Target, shikimate kinase: MKNIVLIGMPSAGKSTVGVIIAKNLGMDFIDTDVLIQTRHGRLLQDILNTQGAGGFLEKEEEAILSLACQNTVIATGGSAVYSEKAMKHLKEDGIVIYLYITMKTVNKRLRNLKTRGVVLSKGQTLEDLYREREPLYEKYADIKLDCSNNSIEDTLEAVHCQLASLS

Starting design, an 88-residue minibinder: LHISVPALRRLYDELKEFVEDLREFEDVNNVEMEYGIAELVGEVLFFIQLAKEQSPGNEEVERIHREYERLYRDFRRIRRRRARRRRQ

Predicted complex (target, then binder):
């Protein structure tokens, strides 16, 4: 079975949804951020602070290119889409699923109800980041799933239906 | 790949607000909030380092980085307290 590669913004649920997908479909699970950390014996924070953004991207690309797995759900970090080589490698043996959520949903997931009424103008820079990255997510995605109003169960059903329609 | 220094300042300020919200609701078990913020913590550090490469020696970028390091320590303390509560 091909791999399933999850891409998307923070709070899209890549690792959470990814683990559940793997369990329900009898697949292995890899989180690329965890892979980078275990390969180097260091936290991502330490890698970023000692090697900068460029060094981190090189290690992320290297880790992804080292993957030769099958039947695996691969949850990616947000910056993986910046590497054309890494994304081409993932697409060769995998189906890339963009877990799309609206900025409204991102803010809802990152805030408690008690703080929601503080400032409506907040989140504009996160929105700018989202708009910058979205073309890359759409460029590499084989499937785009709107997860904004879906339970985890709804998302799993949608993934299952989409995979069945590809076969 | 590019981030302006003003955009970096605003992005950091948004992260700071999310971390303050998590601290305020430290005793509420909201795993989705905590993990989403943790992911954003990593993203902001990535952009701080990118800005350092794009504008070496920029005083505002260096100031943002120092502020981030203090915020990151606070974030880790919050997570440790939350983890202790879950074990009880």
């Amino acid at each position: 079975m091909k791999n399933i590669v999850l891409i998307g913004m923070p709070s899209a649920g890549k690792s959470t949804v990814g683990v559940i997908i793997a369990k329900n479909l009898g697949m292995d699970f890899i989180d690329t951020d965890v892979l980078i950390q275990t390969r180097h014996g260091r936290l991502l924070q330490d890698i970023l602070n000692t090697q900068g953004a460029g060094g981190f991207l090189e290690k992320e690309e290297e880790a992804i290119l080292s993957l030769a797995c099958q039947n695996t759900v691969i949850a990616t970090g947000g910056s993986a889409v910046y590497s054309e080589k890494a994304m081409k490698h993932l697409k060769e043996d995998g189906i890339v699923i963009y877990l799309y959520i609206t900025m409204k949903t991102v803010n809802k997931r990152l805030r408690n109800l008690k703080t929601r009424g503080v400032v409506l103008s907040k989140g504009q820079t996160l929105e700018d980041l989202y708009r910058e990255r979205e073309p890359l997510y759409e460029k590499y995605a084989d499937i785009k799933l709107d997860c904004s109003n879906n339970s985890i169960e709804d998302t799993l059903e949608a993934v299952h239906c989409q995979l069945a329609s590809l076969s | 790949l590019h981030i302006s220094v003003p955009a970096l300042r605003r992005l950091y300020d948004e992260l700071k607000e999310f971390v303050e919200d998590l601290r305020e609701f430290e005793d509420v078990n909201n795993v989705e909030m905590e993990y989403g913020i943790a992911e954003l913590v990593g993203e902001v550090l990535f952009f701080i380092q990118l800005a350092k490469e794009q504008s070496p020696g920029n005083e505002e970028v260096e100031r943002i980085h120092r502020e981030y390091e203090r915020l990151y320590r606070d974030f880790r303390r919050i997570r440790r307290r939350r983890a202790r509560r879950r074990r009880q």

Binder helix 1 lies against target Arg111 and Thr125. Helix 2 reaches from target Arg109 past Pro10 to a nonpolar patch around Leu48 and Phe56, and helix 3 meets target Gln45 and Asn49. Every structure and binding outcome here is computed rather than measured. Each variant is made from, and compared with, the best design so far, called the incumbent.

Problem: State how the Y72F swap alters the binder's interaction with the target.

Solution: The predicted interaction is essentially unaltered, and the incumbent stays. Either ring on helix 3 rests against target Gln45, so the hydroxyl appears dispensable.

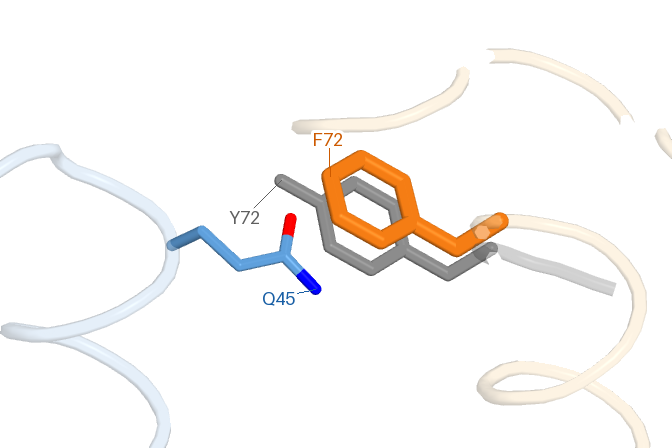
Y72F beside target Gln45, with the old side chain gray, the new one orange and target residues blue. Each close-up shows one of several predicted models, with close polar atoms joined by dashes; only those that persist from model to model count as bonds in the text.

Problem: Does L40M/L45V/Y72R bind more poorly than the incumbent, as my colleague thinks?

Solution: Yes, predicted binding is weaker. On helix 2, Met40 keeps target Leu126 and adds Pro10, while the shorter Val45 keeps target Gln45 and Leu48 but loses Asn49. Binder Arg72 still meets target Gln45. Reduced packing at position 45 may matter, but no swap is isolated.

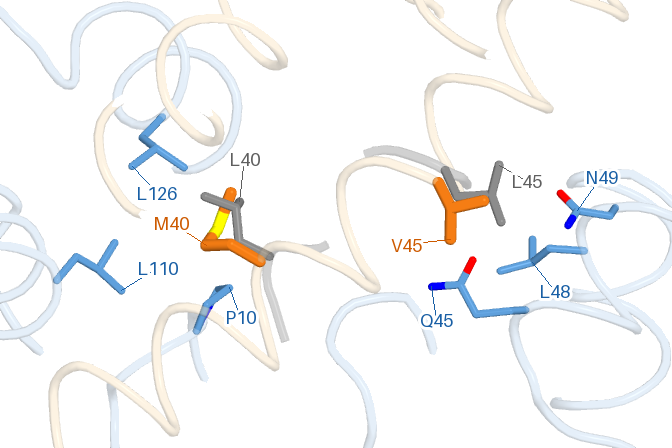
L45V and L40M with target Pro10, Gln45, Leu48, Asn49 and Leu126.

Problem: Classify the effect of E69T on affinity: enhancing, neutral or detrimental?

Solution: Neutral, by prediction, and the swap is dropped. Glu69 on helix 3 only grazes target Asn49, and threonine finds no lasting partner, so there seems little to lose.

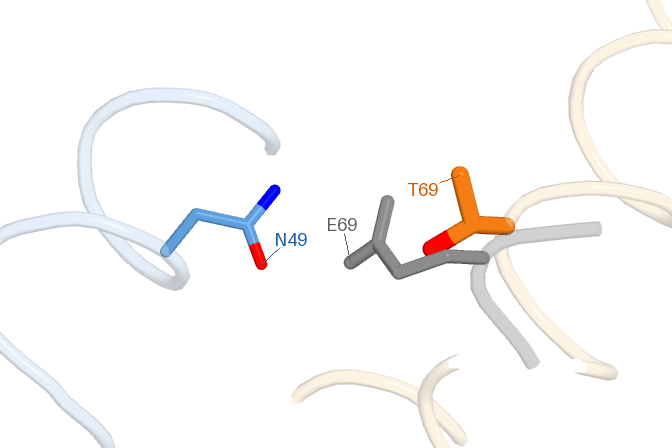
E69T near target Asn49.

Problem: Suppose I introduce E17R/F25I/E39P. What happens to binding?

Solution: Predicted binding decreases. Position 17 on helix 1 loses salt bridges to target Arg111 and Lys122, loop position 25 leaves target Asn112 and Thr115, and position 39 loses its bridge to target Lys14. Binder Asp21 also stops pairing with target Arg111. Charge repulsion and a proline within helix 2 are plausible causes that this variant cannot separate.

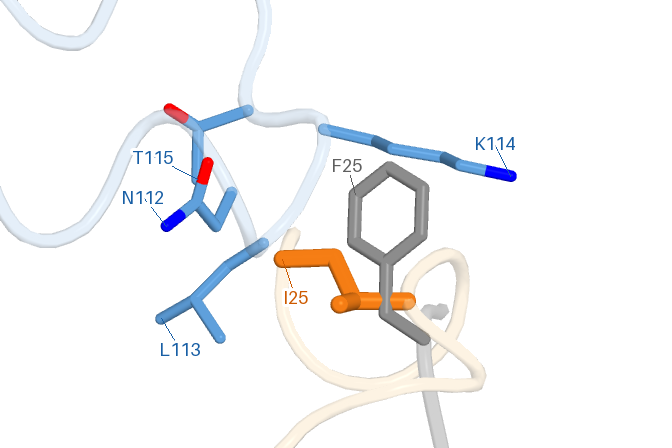
F25I beside target Asn112 and Thr115.

Problem: State how A7T/E43I/F46W alters the interaction.

Solution: The predicted interaction is greatly diminished, with no reliable placement of the binder. In the incumbent, binder Ala7 brushes target Thr125, binder Glu43 pairs with target Arg133, and binder Phe46 nestles among target Leu48, Ala53, Phe56 and Leu57. Removing the charge or crowding that patch could be responsible, but the new contacts are unknown.

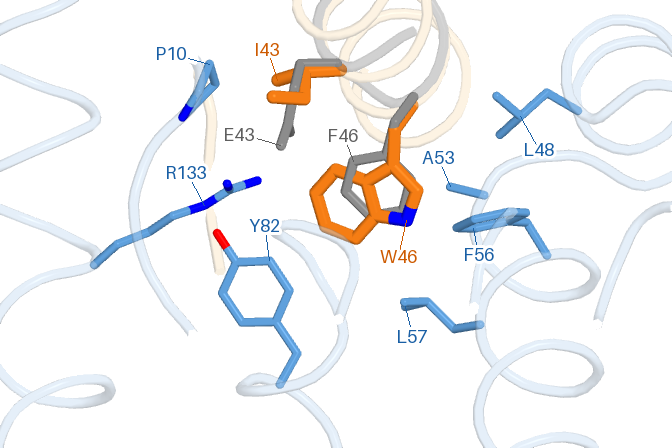
F46W and E43I laid onto the incumbent's pose, with target Pro10, Leu48, Phe56, Leu57 and Arg133.

Problem: My colleague expects E43R to bind more poorly than the incumbent. Do you agree?

Solution: Yes, modelled binding weakens. Glu43 on helix 2 lies against target Pro10 and bridges to Arg133, whereas arginine merely skims target Pro10, Gly78 and Ser79. Binder Glu17 also loses its bridge to target Arg111. An acid probably suits this position because it faces a positive charge.

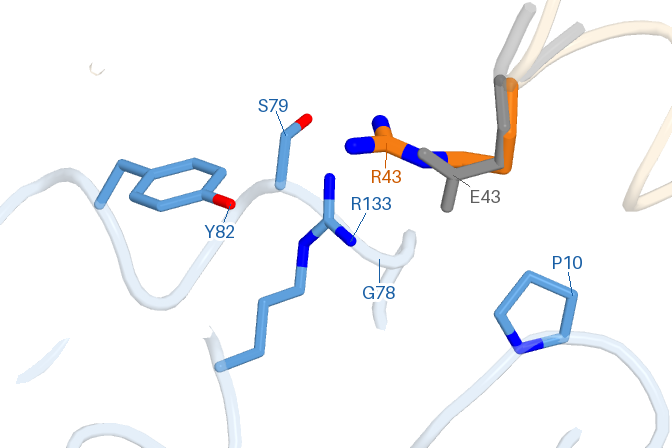
E43R with target Pro10, Gly78, Ser79 and Arg133.

Problem: Is A7R enhancing, neutral or detrimental to affinity?

Solution: Enhancing, by prediction, and this variant becomes the incumbent. Ala7 on helix 1 hardly reaches target Thr125, but the long, positive arginine forms a salt bridge with target Glu132, the likely source of the gain. Binder Met33 also gains a backbone hydrogen bond to target Arg109.

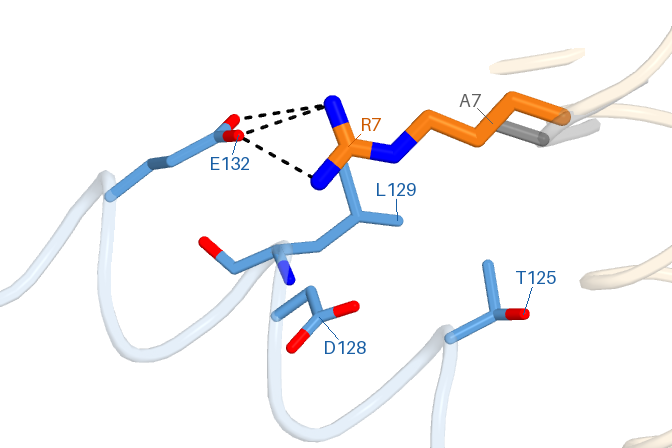
A7R with target Thr125 and Glu132.

Problem: If I introduce Q49H, what happens to binding?

Solution: Predicted binding stays put, so Gln49 remains on helix 2. Histidine preserves the hydrogen bond to target Asn49 and packing against Leu48, Gly52 and Ala53. It adds a bond to the target's Leu48 backbone, perhaps offset by packing lost at binder Met33 and Leu45.

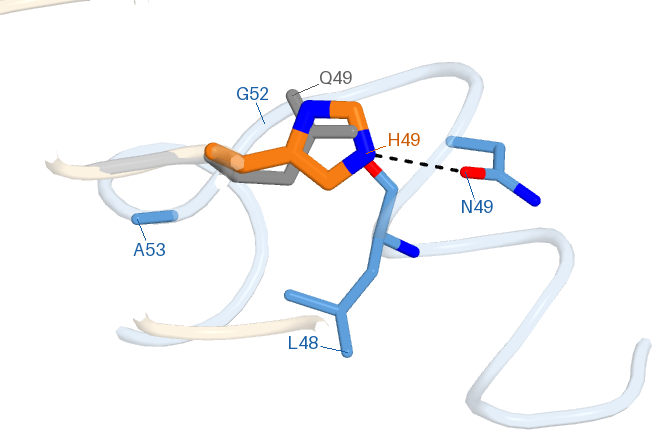
Q49H with target Leu48, Asn49, Gly52 and Ala53.

Problem: State how F25D alters the interaction.

Solution: The predicted interaction is enhanced, and the swap is kept. The binder's loop Phe25 leans on target Asn112 and Arg116, while aspartate only grazes Asn112. Binder Phe18 and Leu40 gain packing on target Leu126 and Pro10 respectively, but binder Met33 loses its backbone bond. These contacts do not clearly explain the gain.

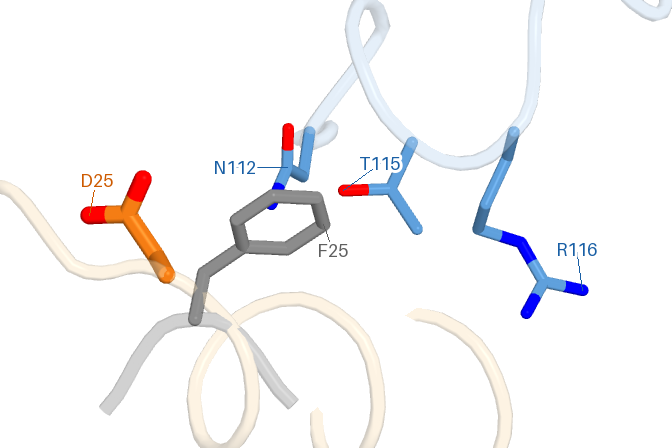
F25D with target Asn112, Thr115 and Arg116.

Problem: Is my colleague correct that E39Y binds more poorly than the incumbent?

Solution: Yes, according to the prediction. Both helix 2 residues touch target Pro10, but tyrosine trades a hydrogen bond to the target's Ser11 backbone for one to Gly78, and binder Leu40 loses target Pro10. The bulky ring may fit this target loop less well.

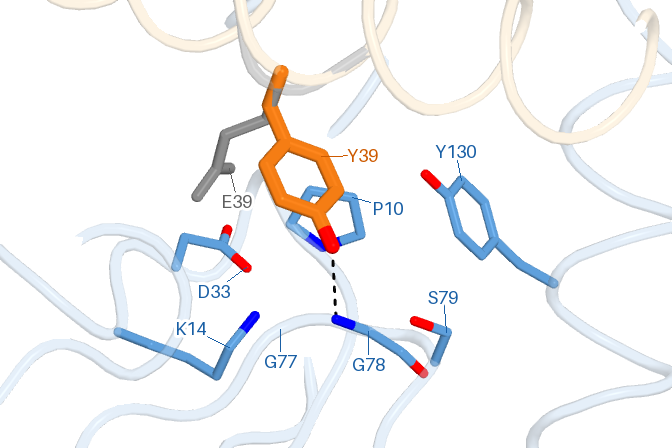
E39Y with target Pro10, Lys14 and Gly78.

Problem: Classify E32W/Y35K/F47H: enhancing, neutral or detrimental?

Solution: Enhancing for predicted affinity, and all three helix 2 swaps carry forward. Trp32 gives up a salt bridge to target Arg109 and lies against Thr16, Arg109 and Ile152. Binder Lys35 brushes target Thr16, where tyrosine had no stable contact, and binder His47 keeps target Leu129. Binder Asp21 gains a hydrogen bond to the target's Asn112 backbone. No single swap can take the credit.

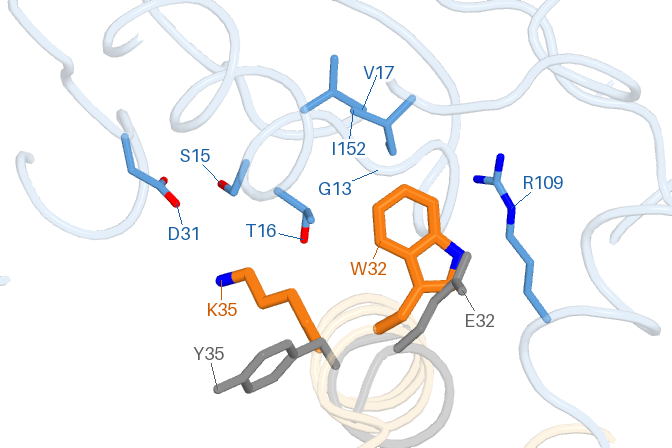
E32W and Y35K with target Thr16, Arg109 and Ile152.

Problem: Suppose I introduce F18Y. What happens to binding?

Solution: Computed binding holds about level, and Phe18 stays on helix 1. Both rings contact target Leu110, Arg111 and Leu126. The hydroxyl adds a hydrogen bond to target Asn107, which may only repay the cost of shedding water.

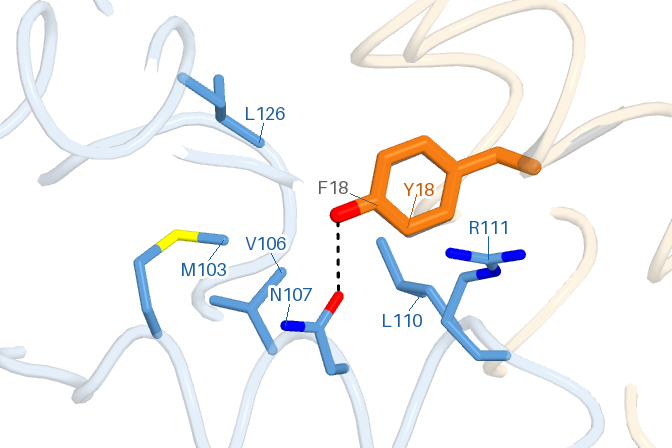
F18Y with target Asn107, Leu110, Arg111 and Leu126.

Problem: State how N30I alters the interaction.

Solution: The modelled interaction is diminished. The binder's loop Asn30 scarcely meets target Arg109, and isoleucine has no consistent partner. Binder Glu17 loses its bridge to target Arg111, and binder Asp21 its bond to target Asn112. The branched side chain may therefore act indirectly, by reshaping the loop.

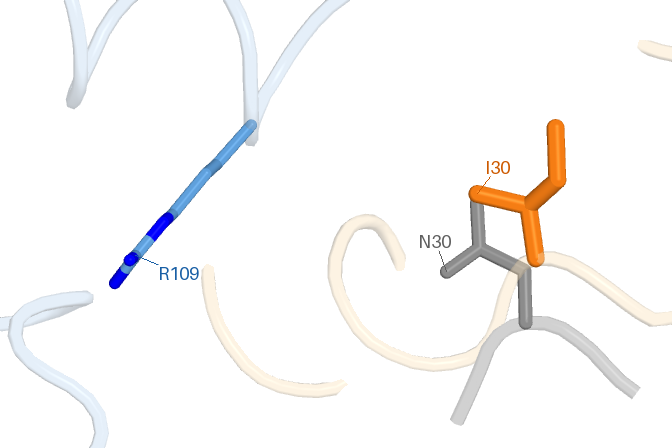
N30I near target Arg109.

Problem: My colleague thinks W32E binds more poorly than the incumbent. Is that true?

Solution: No, it is predicted to bind more strongly and becomes the incumbent. The restored Glu32 exchanges tryptophan's packing for a hydrogen bond to target Thr16. This suggests that the earlier triple swap owed its gain to Y35K, F47H or both.

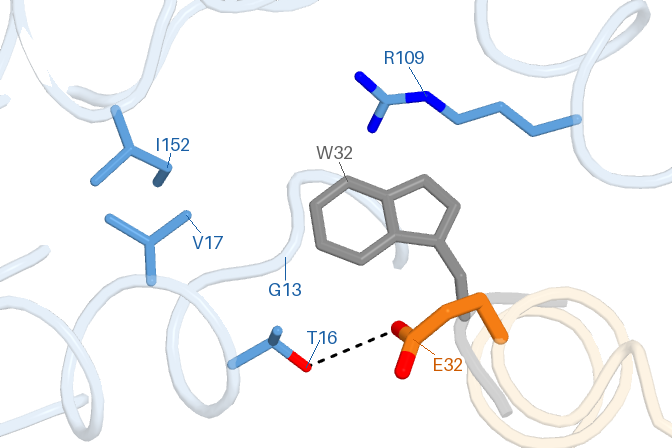
W32E with target Thr16, Arg109 and Ile152.

Problem: Is G36M enhancing, neutral or detrimental?

Solution: Detrimental to predicted affinity. The backbone of Gly36 on helix 2 hydrogen-bonds to target Ser11. Methionine instead presses against target Ser11, Val106 and Leu110, while binder Glu17 and Phe18 lose contacts with target Arg111. Glycine probably permits a close approach that a large side chain disturbs.

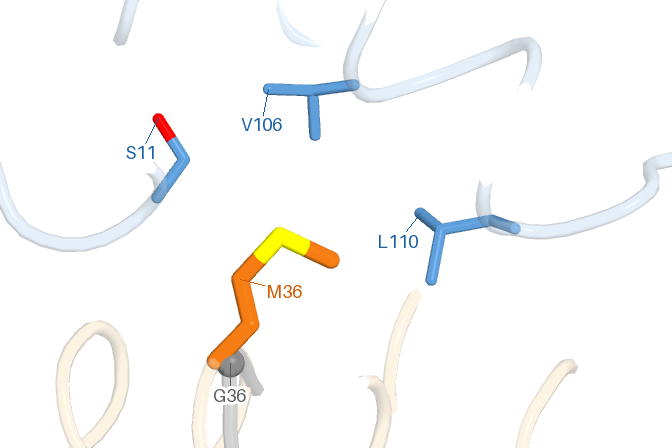
G36M with target Ser11, Val106 and Leu110.

Problem: If I introduce R7N/Q49L/H65Y, what happens to binding?

Solution: Predicted binding falls sharply. Binder Asn7 loses the bridge to target Glu132, and binder Leu49 retains only target Leu48, giving up the hydrogen bond to Asn49. Tyr65 on helix 3 bonds to target Asn49 as histidine does. The first two swaps look likelier causes, though neither is isolated.

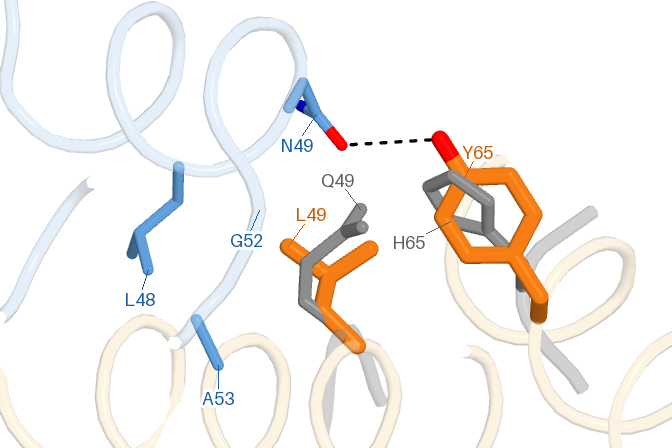
Q49L and H65Y with target Leu48, Asn49, Gly52 and Ala53.

Problem: State how R7A/K35E/H47F alters the interaction.

Solution: The predicted interaction is greatly diminished. Binder Ala7 cannot bridge to target Glu132, while position 35 still grazes target Thr16 and position 47 still meets target Leu129. Binder Asp21 also loses target Asn112. The earlier A7R result implicates the lost arginine, but the other swaps may contribute.

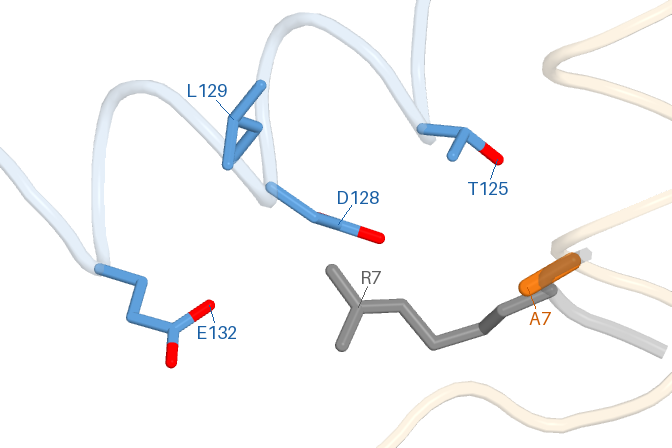
R7A with target Thr125 and Glu132.

The best design carries A7R/F25D/Y35K/F47H. It is predicted to bind far better than the start, with a confidently modelled interface.

Final sequence: LHISVPRLRRLYDELKEFVEDLREDEDVNNVEMEKGIAELVGEVLFHIQLAKEQSPGNEEVERIHREYERLYRDFRRIRRRRARRRRQ

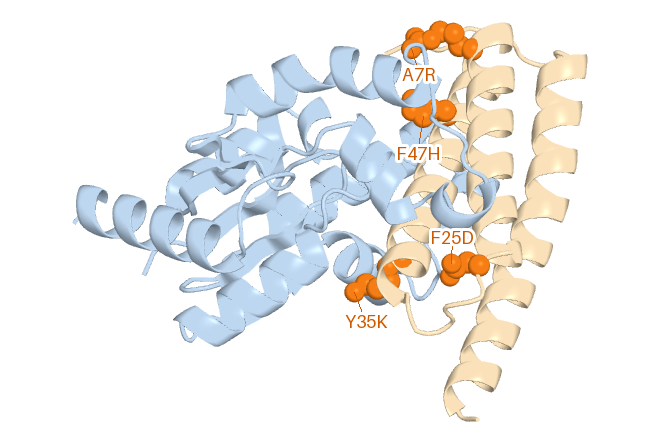
The final complex, with the target pale blue, the binder pale orange and side chains that differ from the start as orange spheres.

The predictions favor complementary charges on the binder: Arg7 for target Glu132, Glu43 for target Arg133, and Glu17 and Asp21 for target Arg111. Nonpolar binder residues supply packing, with Phe18 and Leu40 against target Leu110 and Leu126, and Phe46 in the target's Leu48 patch. Binder position 49 appears to want a hydrogen-bonding side chain, glutamine or histidine, for target Asn49.

Elsewhere on the binder, the predictions favor Asp25, Asn30, Glu32, Gly36 and Glu39, along with Lys35 and His47 taken together. They disfavor reversing the charge at 43, placing isoleucine at 30, and adding bulk at 32, 36 or 39, even where the larger side chain touches more of the target.